Scientist: The target is a HicB family protein from Solidesulfovibrio magneticus: MKYKDFIGEFEYDAEAKFFHGRVVNIRDTVTFEGASASELEQALTDSVEDYLEFCRDLGREPDKPFSGKFN

The starting antibody Fv, numbered sequentially along each chain, is: VH: QVQLVQSGGEVKKPGASVKVSCKASGYTSFNFAISWVRQAPGQGLEWMGWIQFKNGKTNYEQKFQGRVTMTTDTSTGTAYMELRSLTSDDTAVYYCARGYPPSAGGGGEGGMAVWGQGTTVTVSS VL: DIQLTQSPDSLAVSLGERATINCKSSQSVYDSFIGKNYLAWYQQKPGQPPKLLIYWASERLSGVPDRFSGSGSGTDFTLTISSLQAEDVAVYYCQQGSGGTATFGGGTKVDIK

Backbone model:
């Protein structure tokens, strides 16, 4: 899943019965969680917007997403 | 400038309830969670739970389940924590705090980067 | 329920000397999906709210002096103040956030010897 060129990947935690995700195309750590695909999409959007706002508030540059690269 | 501003201190009788407010100012979005943490006089920090500001999803510490209600009002940018059936053991400073690093969909469990000034609640007979 | 045990309860260190604070978790706080430990360190001075120093076990928050460092993984974590300054006199807390809940350690009071 994707928002503003940030690529999110997720996996199901069978014990907790929810999905946990991370943005995979930046070096900073940005995570998101949800119980459904629609919750995950909204959580990715929210986490990216919060990350961008927090970087602005700290006066630091957010990581640029790697285009087409992973790992 | 981003900050969390809490309501003033309160004195309560045992059996009463208290509702503490936490206004998030200087934010352009509310894509974060607010944790509530209390500290009794001379004691350590005790996490009470979190609320996701935008959607109202909560996770309460088991000790407070059934006695605590956390809510938000996105139109005013304010989070609330209500604690019911107060006893003298509930005398503490109550803090609100914003989580860090960002984790939308979860709570502020990764760390709490911005803290309110604290609200002193005194429960005495 | 994850419990955090801090040691020592209090510590007196001469100015300019190293202060070391330990935090032990009853369960691992490592998340293999993100490759990070859900562990944070706070400083609290009297009459003030806590101040975040370290998150993800070892990452220093912007504006925190270099003399503060965090280390460890899984269950055993350390906060080190490499050269204690007068303004570092405070109570220090560790906090875990694994599993969607938070727990604080009991605190460690740091004083000047």
């Amino acid at each position: 899943m994707k928002y503003k060129d940030f690529i999110g990947e997720f996996e199901y935690d069978a014990e907790a019965k929810f999905f946990h995700g991370r943005v995979v195309n930046i070096r900073d750590t940005v995570t998101f969680e949800g119980a459904s695909a629609s919750e995950l999409e909204q959580a990715l959007t929210d986490s990216v917007e919060d990350y961008l706002e927090f970087c602005r508030d700290l006066g630091r540059e957010p990581d640029k997403p790697f285009s087409g690269k992973f790992n | 400038q981003v900050q969390l501003v809490q309501s003033g201190g309160e004195v309560k009788k045992p059996g009463a309830s208290v509702k503490v407010s936490c206004k998030a100012s200087g934010y352009t979005s509310f894509n974060f969670a607010i944790s509530w943490v209390r500290q009794a006089p001379g004691q350590g920090l005790e996490w009470m739970g979190w609320i996701q500001f935008k959607n109202g999803k909560t996770n309460y510490e088991q000790k407070f389940q059934g006695r605590v209600t956390m809510t938000t009002d996105t139109s005013t940018g304010t989070a609330y924590m209500e604690l019911r059936s107060l006893t003298s053991d509930d005398t503490a400073v109550y803090y609100c705090a914003r989580g860090y690093p960002p984790s939308a969909g979860g709570g502020g469990e990764g760390g709490m980067a911005v803290w309110g000034q604290g609200t002193t609640v005194t429960v005495s007979s | 329920d994850i419990q955090l045990t801090q040691s020592p309860d209090s510590l007196a260190v001469s100015l300019g000397e190293r202060a070391t604070i330990n935090c032990k978790s009853s369960q691992s706080v490592y998340d293999s999906f993100i490759g990070k430990n859900y562990l944070a360190w706070y400083q609290q001075k009297p009459g003030q709210p806590p101040k975040l120093l370290i998150y993800w076990a070892s990452e220093r928050l912007s504006g925190v002096p270099d003399r503060f460092s965090g280390s460890g993984s899984g269950t055993d974590f350390t906060l080190t103040i490499s050269s204690l300054q007068a303004e570092d006199v405070a109570v220090y807390y560790c906090q875990q956030g694994s599993g969607g809940t938070a727990t604080f350690g009991g605190g460690t009071k740091v004083d000047i010897k």

Colleague: All structures and binding outcomes here are predicted, not measured.

Scientist: What does VH R98->Y + Y100->R do in CDR-H3?

Colleague: R98 forms a salt bridge with target D50, and both old residues lie against target F54. The variant scores below the starting design. The model cannot place it reliably; losing the salt bridge may contribute, but neither edit is isolated.

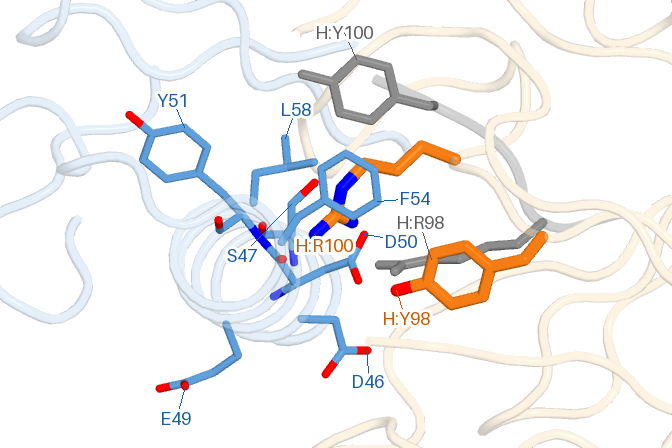
VH R98->Y + Y100->R is overlaid on the earlier pose near target D50 and F54, with old side chains gray, new ones orange and target residues blue. These views use one predicted model apiece and draw its polar contacts as dashes; a bond that most other predictions lack is treated as absent in the text.

Scientist: And VH F32->K, in CDR-H1?

Colleague: F32 only grazes target D50. Predicted affinity is essentially unchanged, so the starting design stays. The lysine makes a salt bridge with D50, but VH S29 loses its hydrogen bond to target E53, perhaps offsetting the gain.

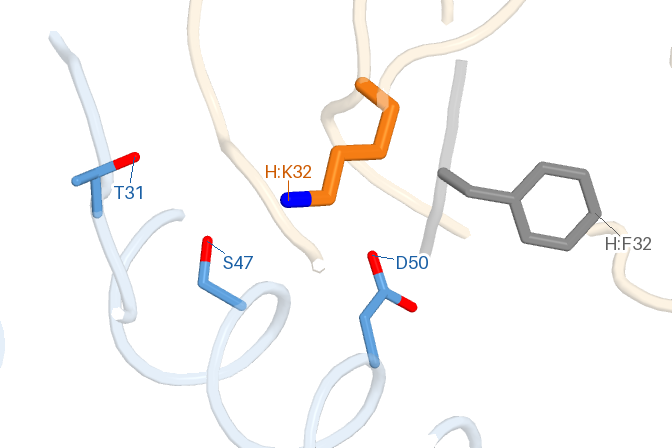
VH F32->K is shown with target T31, S47 and D50.

Scientist: What about VH T28->G + K54->E + S103->T + G105->Y?

Colleague: T28's backbone hydrogen-bonds to target E53, and S103 bonds to target T31. K54 and G105 brush target D46 and E33, respectively. This variant is less likely to bind, by the model. Its pose is uncertain. Glutamate near D46 could be repelled, though any of the edits might be responsible.

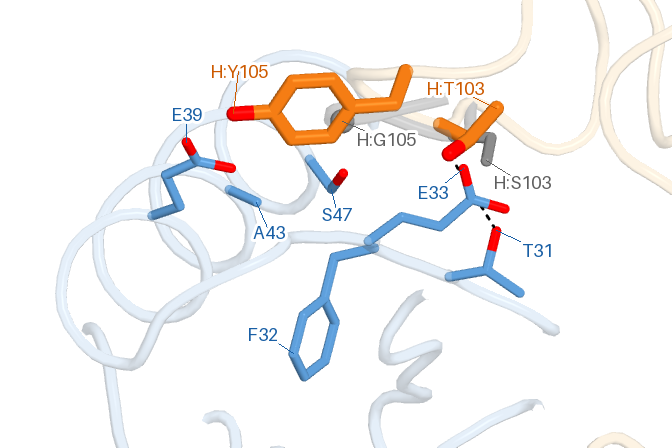
VH G105->Y and S103->T appear near target T31, E33 and S47.

Scientist: How does VH S29->A + N31->S fare?

Colleague: In CDR-H1, S29 hydrogen-bonds to target E53 and N31 rests against target D46. The variant scores about level and is not kept. Alanine gives up the E53 bond while serine gains one to D46's backbone, plausibly an even trade.

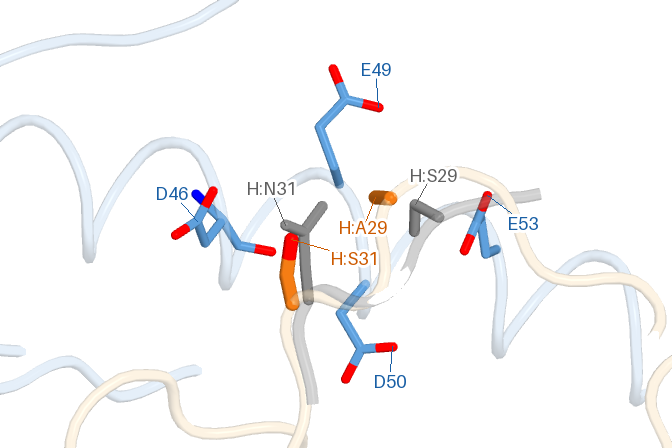
VH N31->S + S29->A is drawn with target D46 and E53.

Scientist: What happens with VL I34->L?

Colleague: This CDR-L1 isoleucine sits against target R22 and T31. The edit is predicted to weaken binding. No dependable pose emerges. Leucine is similarly hydrophobic but branches farther from the backbone, so shape may matter here.

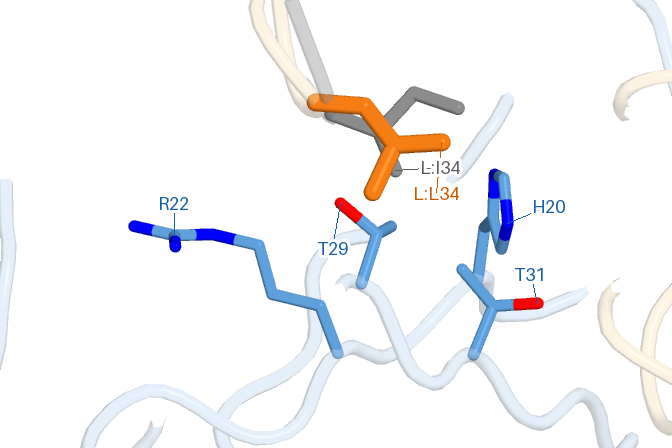
VL I34->L is shown beside target R22 and T31.

Scientist: And its neighbor, VL F33->H?

Colleague: F33 covers target F10, E11, H20, G21 and R22, and its backbone hydrogen-bonds to R22. Predicted affinity decreases. The placement is unreliable, but a smaller, more polar ring probably covers this strand surface less well.

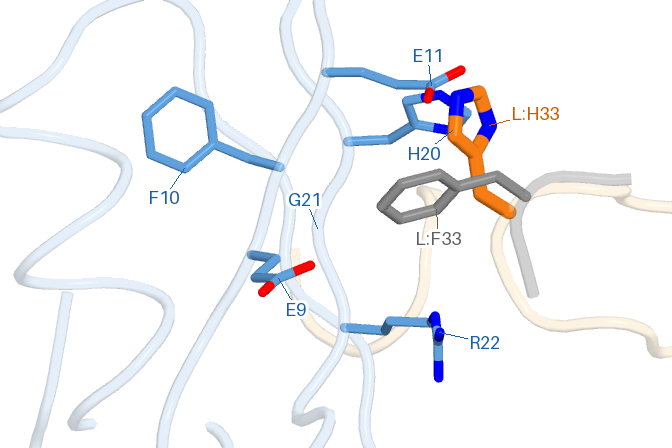
VL F33->H is overlaid on the earlier pose near target F10, H20 and R22.

Scientist: What about VH P102->S + S103->N, in CDR-H3?

Colleague: P102 lies against target D50 and Y51, and S103 hydrogen-bonds to target T31. The pair is predicted to strengthen binding and becomes the running best. S102 pairs backbone to backbone with T31 and also bonds to D50 and Y51's backbone. N103 bonds to target T31, E33 and the backbone of F32. Replacing proline frees a backbone NH, which may help the loop join the target's strand, although the edits share the credit.

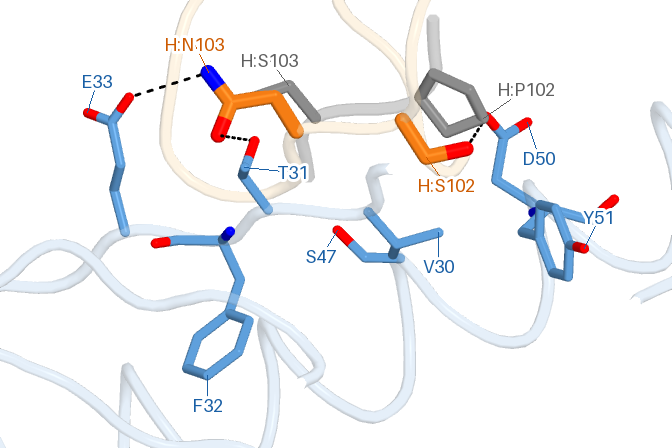
VH P102->S + S103->N is shown with target T31, E33, D50 and Y51.

Scientist: From there, what does VH N31->F + Y100->V + S102->G + N103->Y do?

Colleague: N31 bonds to target D46's backbone, Y100 touches target F54, and S102 and N103 make the bonds just described. Predicted affinity holds roughly steady, so the running best stands. G102 keeps the backbone pairing with target T31 and F31 rests on D46, but Y103 makes little contact and V100 none that lasts. VH P101 now reaches F54, while VH K54 loses a salt bridge to D46. The backbone pairing may matter more than these side chains.

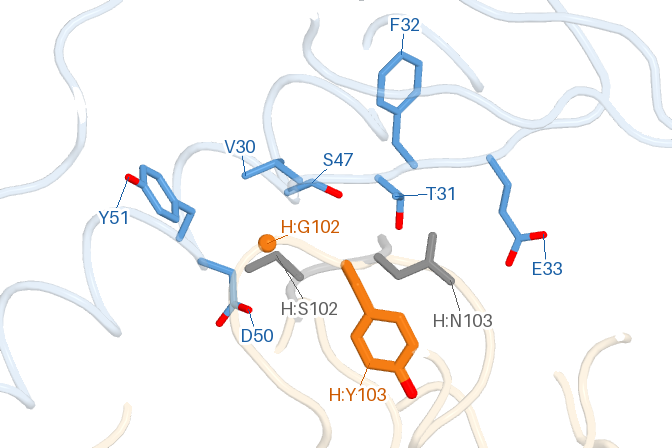
VH S102->G and N103->Y appear with target T31, E33 and D50.

Scientist: And VH S102->Y + G106->D?

Colleague: S102 bonds to target T31, D50 and Y51, while G106 skims target E33. The variant is far inferior by the score. Both new residues make only faint contact, and the backbone pairings of position 102 with T31 and VH A104 with E33 disappear. Tyrosine may be too bulky where proline, serine and glycine fit, and aspartate may repel E33.

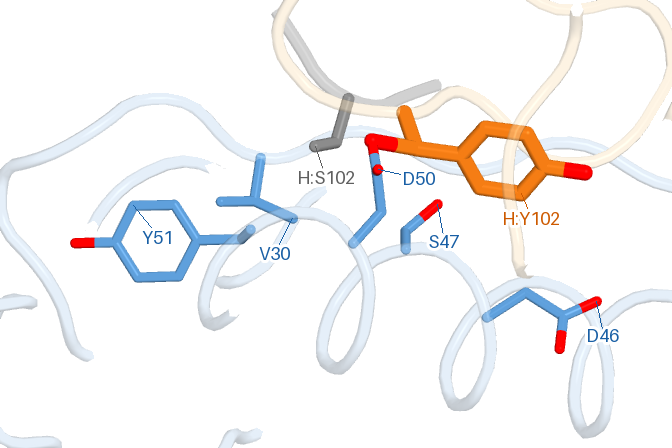
VH S102->Y is drawn near target S47, D50 and Y51.

Scientist: How about VH T28->P + R98->P?

Colleague: T28 hydrogen-bonds to target E53 through backbone and side chain, and R98 pairs with target D50. Predicted affinity decreases sharply. There is no trustworthy pose. Proline supplies neither a hydrogen-bond donor nor a charge, and could distort either loop.

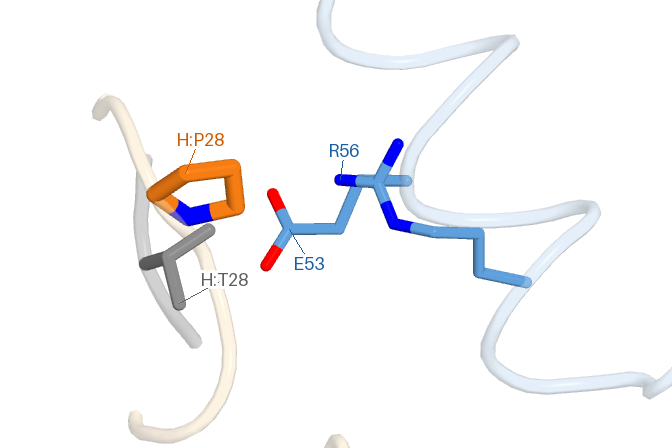
VH T28->P is overlaid on the earlier pose beside target E53 and R56.

Scientist: What of VH Y100->R + P101->N + A104->V + VL E59->T?

Colleague: Y100 touches target F54, and P101 and E59 graze target T29. A104 nestles against target A43, D46 and S47, pairing with E33's backbone. The variant scores far below the running best. Its position on the target is unresolved. Valine might crowd alanine's niche, but the cause cannot be separated out.

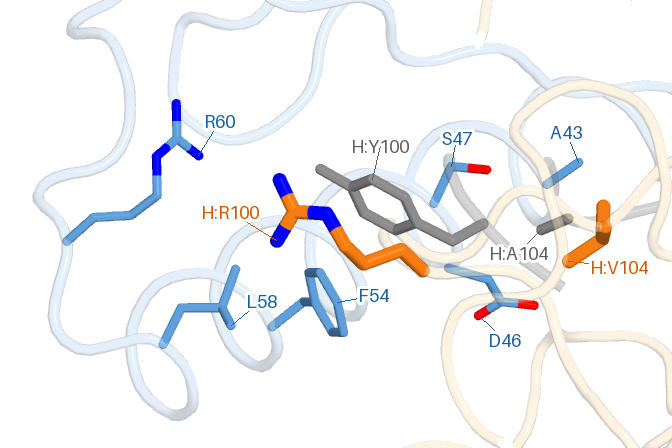
VH A104->V and Y100->R are overlaid on the earlier pose near target A43, S47 and F54.

Scientist: And VH F32->V + R98->S?

Colleague: F32 is marginally in contact with target D50, while R98 bridges to it and leans on target F54. By the model, binding is much less likely. No pose is convincing. Since position 32 tolerates lysine, losing the arginine is the stronger suspect, though valine is untested alone.

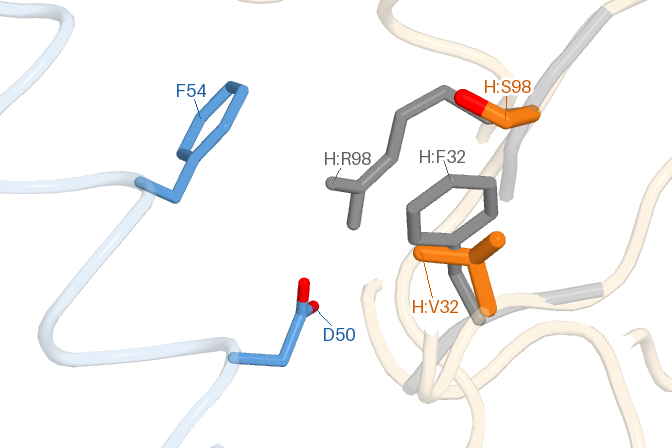
VH R98->S + F32->V is overlaid on the earlier pose by target D50 and F54.

Scientist: What does VH P101->F do?

Colleague: This CDR-H3 proline just brushes target T29. The edit is inferior by the score. F101 makes only a backbone hydrogen bond to target D50, and VH S102 loses its backbone pairing with target T31. In these surroundings, the ring seems to shift the loop without finding a pocket.

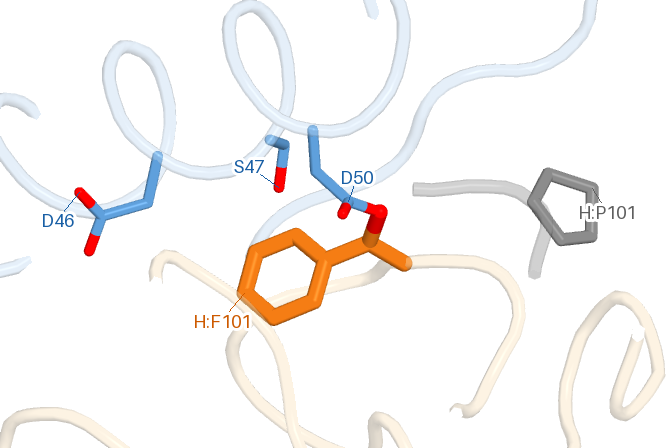
VH P101->F is shown near target D46, S47 and D50, with the old binder laid onto the new pose.

Scientist: How does VH K54->P + R98->Q + A104->D + VL D31->G fare?

Colleague: K54 and R98 form salt bridges with target D46 and D50, respectively. A104 also sits against D46, and D31 lightly touches target H20. The variant is predicted to weaken binding greatly. The model finds no reliable placement. Removing positive charges and adding a negative one probably suits this acidic helix poorly.

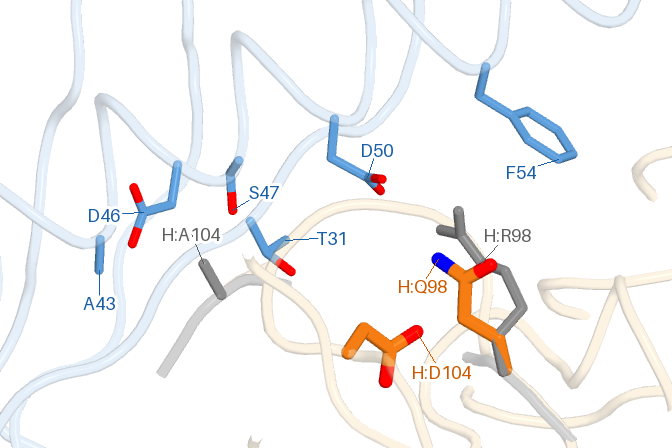
VH A104->D and R98->Q are overlaid on the earlier pose near target D46, D50 and F54.

Scientist: What about VL L61->F, in CDR-L2?

Colleague: L61 has no consistent contact with the target. Predicted affinity increases, making this the running best. The phenylalanine lies against target F54 and L58, and VL I34 gains contact with target R22. The larger ring apparently reaches a hydrophobic patch that leucine mostly misses.

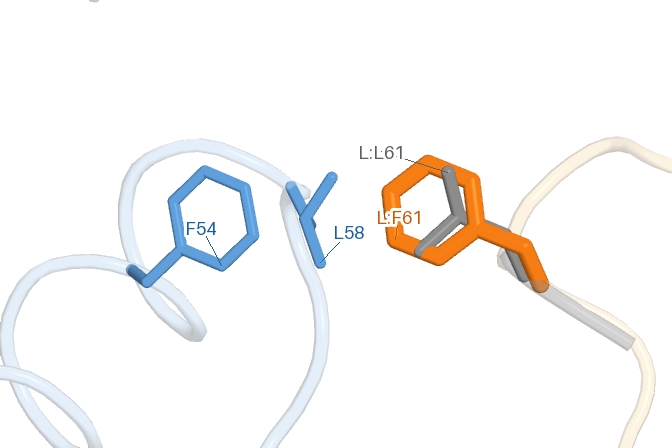
VL L61->F is drawn with target F54 and L58.

Scientist: And VL G35->N + F61->L?

Colleague: G35, in CDR-L1, makes no lasting target contact, while F61 covers target F54 and L58. The variant is far inferior by the score. N35 gains nothing and L61 only skims L58. VH V114 also loses F54, and VL S62 loses L58. This fits the ring's apparent value, though asparagine may add its own cost.

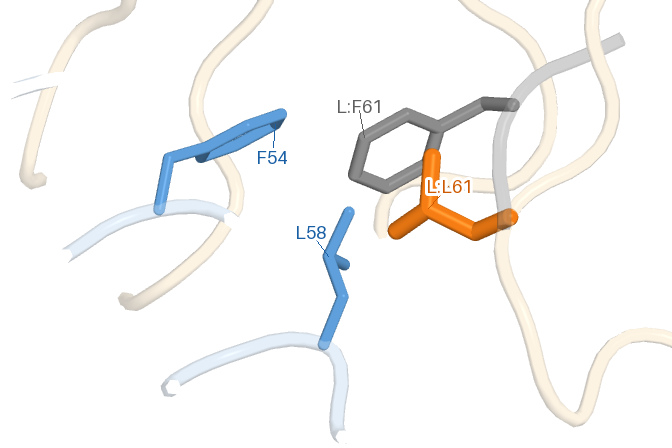
VL F61->L is shown beside target F54 and L58.

Scientist: What happens with VH F32->K + K57->R + Y100->V + P101->F?

Colleague: F32, K57 and P101 graze target D50, F18 and T29, respectively, and Y100 lies against target F54. The combination scores above the running best and replaces it. K32 forms a salt bridge with D50, and CDR-H2's R57 forms one with target E33 while resting on F18. V100 makes little contact, and VH S102 loses its bond to D50. F101 now settles among target D28, V30, Y51, F54, C55 and R60. Since P101->F alone scores lower, shrinking Y100 may make room for the ring, though the other edits, including VL F61, could also matter.

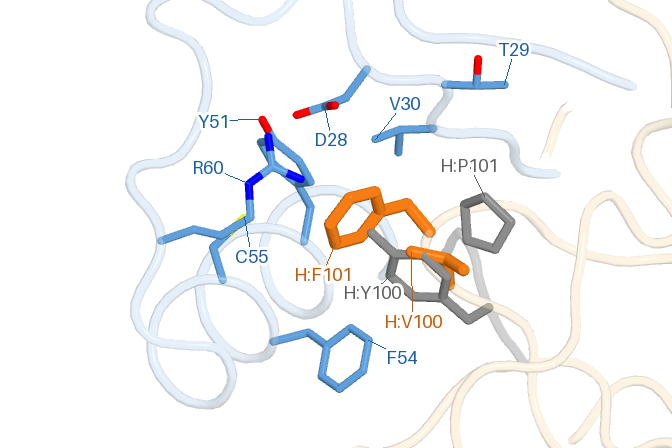
VH P101->F and Y100->V appear with target V30, Y51, F54 and C55.

Scientist: And VH F101->P + VL I34->L?

Colleague: F101 fills that pocket, and I34 touches target R22 and T29. Predicted affinity decreases steeply. Proline retains only target Y51 and F54, while leucine contacts R22 and T31. VH V2 loses target F54, and VH Q52 loses target E33. Emptying much of the pocket probably hurts, but I34->L also scores lower alone, so both may contribute.

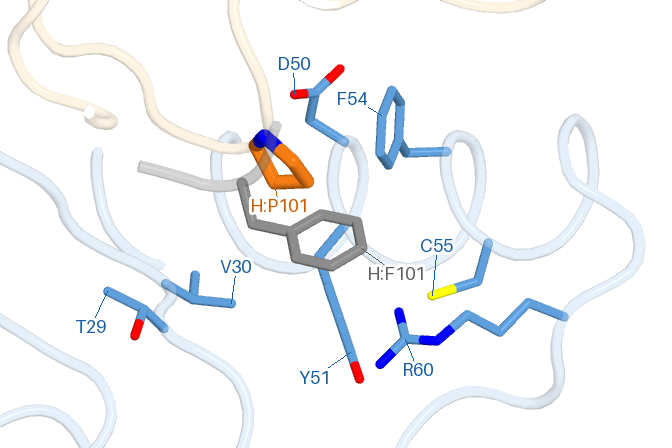
VH F101->P is shown near target V30, Y51, F54 and R60.

Scientist: Which design is best overall?

Colleague: The one carrying VH F32->K + K57->R + Y100->V + P101->F + P102->S + S103->N + VL L61->F. It scores far above the start, with a confidently predicted interface: VH: QVQLVQSGGEVKKPGASVKVSCKASGYTSFNKAISWVRQAPGQGLEWMGWIQFKNGRTNYEQKFQGRVTMTTDTSTGTAYMELRSLTSDDTAVYYCARGVFSNAGGGGEGGMAVWGQGTTVTVSS VL: DIQLTQSPDSLAVSLGERATINCKSSQSVYDSFIGKNYLAWYQQKPGQPPKLLIYWASERFSGVPDRFSGSGSGTDFTLTISSLQAEDVAVYYCQQGSGGTATFGGGTKVDIK

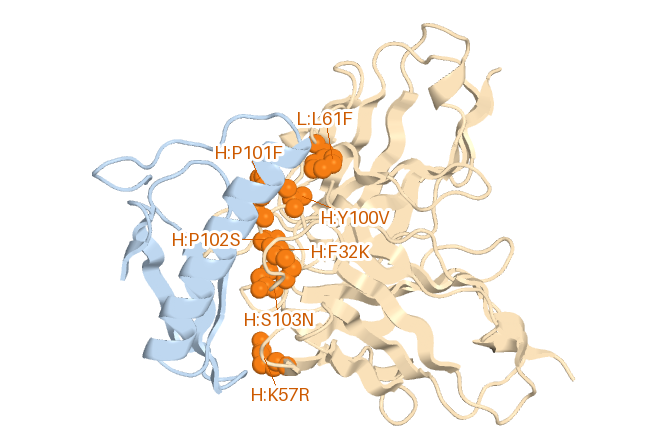
The final complex shows the target in pale blue, the binder in pale orange and the changed side chains as orange spheres.

Scientist: What does this target want from a binder?

Colleague: The predictions favor aromatic rings around target F54: VL F61 beside L58, and VH F101 in the pocket by V30 and Y51, the latter favored only in a combination that includes the smaller VH V100. They also favor positive charges facing the target's acids, with VH R98 and K32 at D50, K54 at D46 and R57 at E33. Every variant replacing R98 scores lower, although always with other edits.

Along the target's strands, they favor a small residue at VH 102 that leaves CDR-H3 able to hydrogen-bond to T31, and VL F33 and I34 beside R22. They argue against bulk at VH 102, acidic residues near D46 or E33, and even the modest edits tried at VL 33 and 34.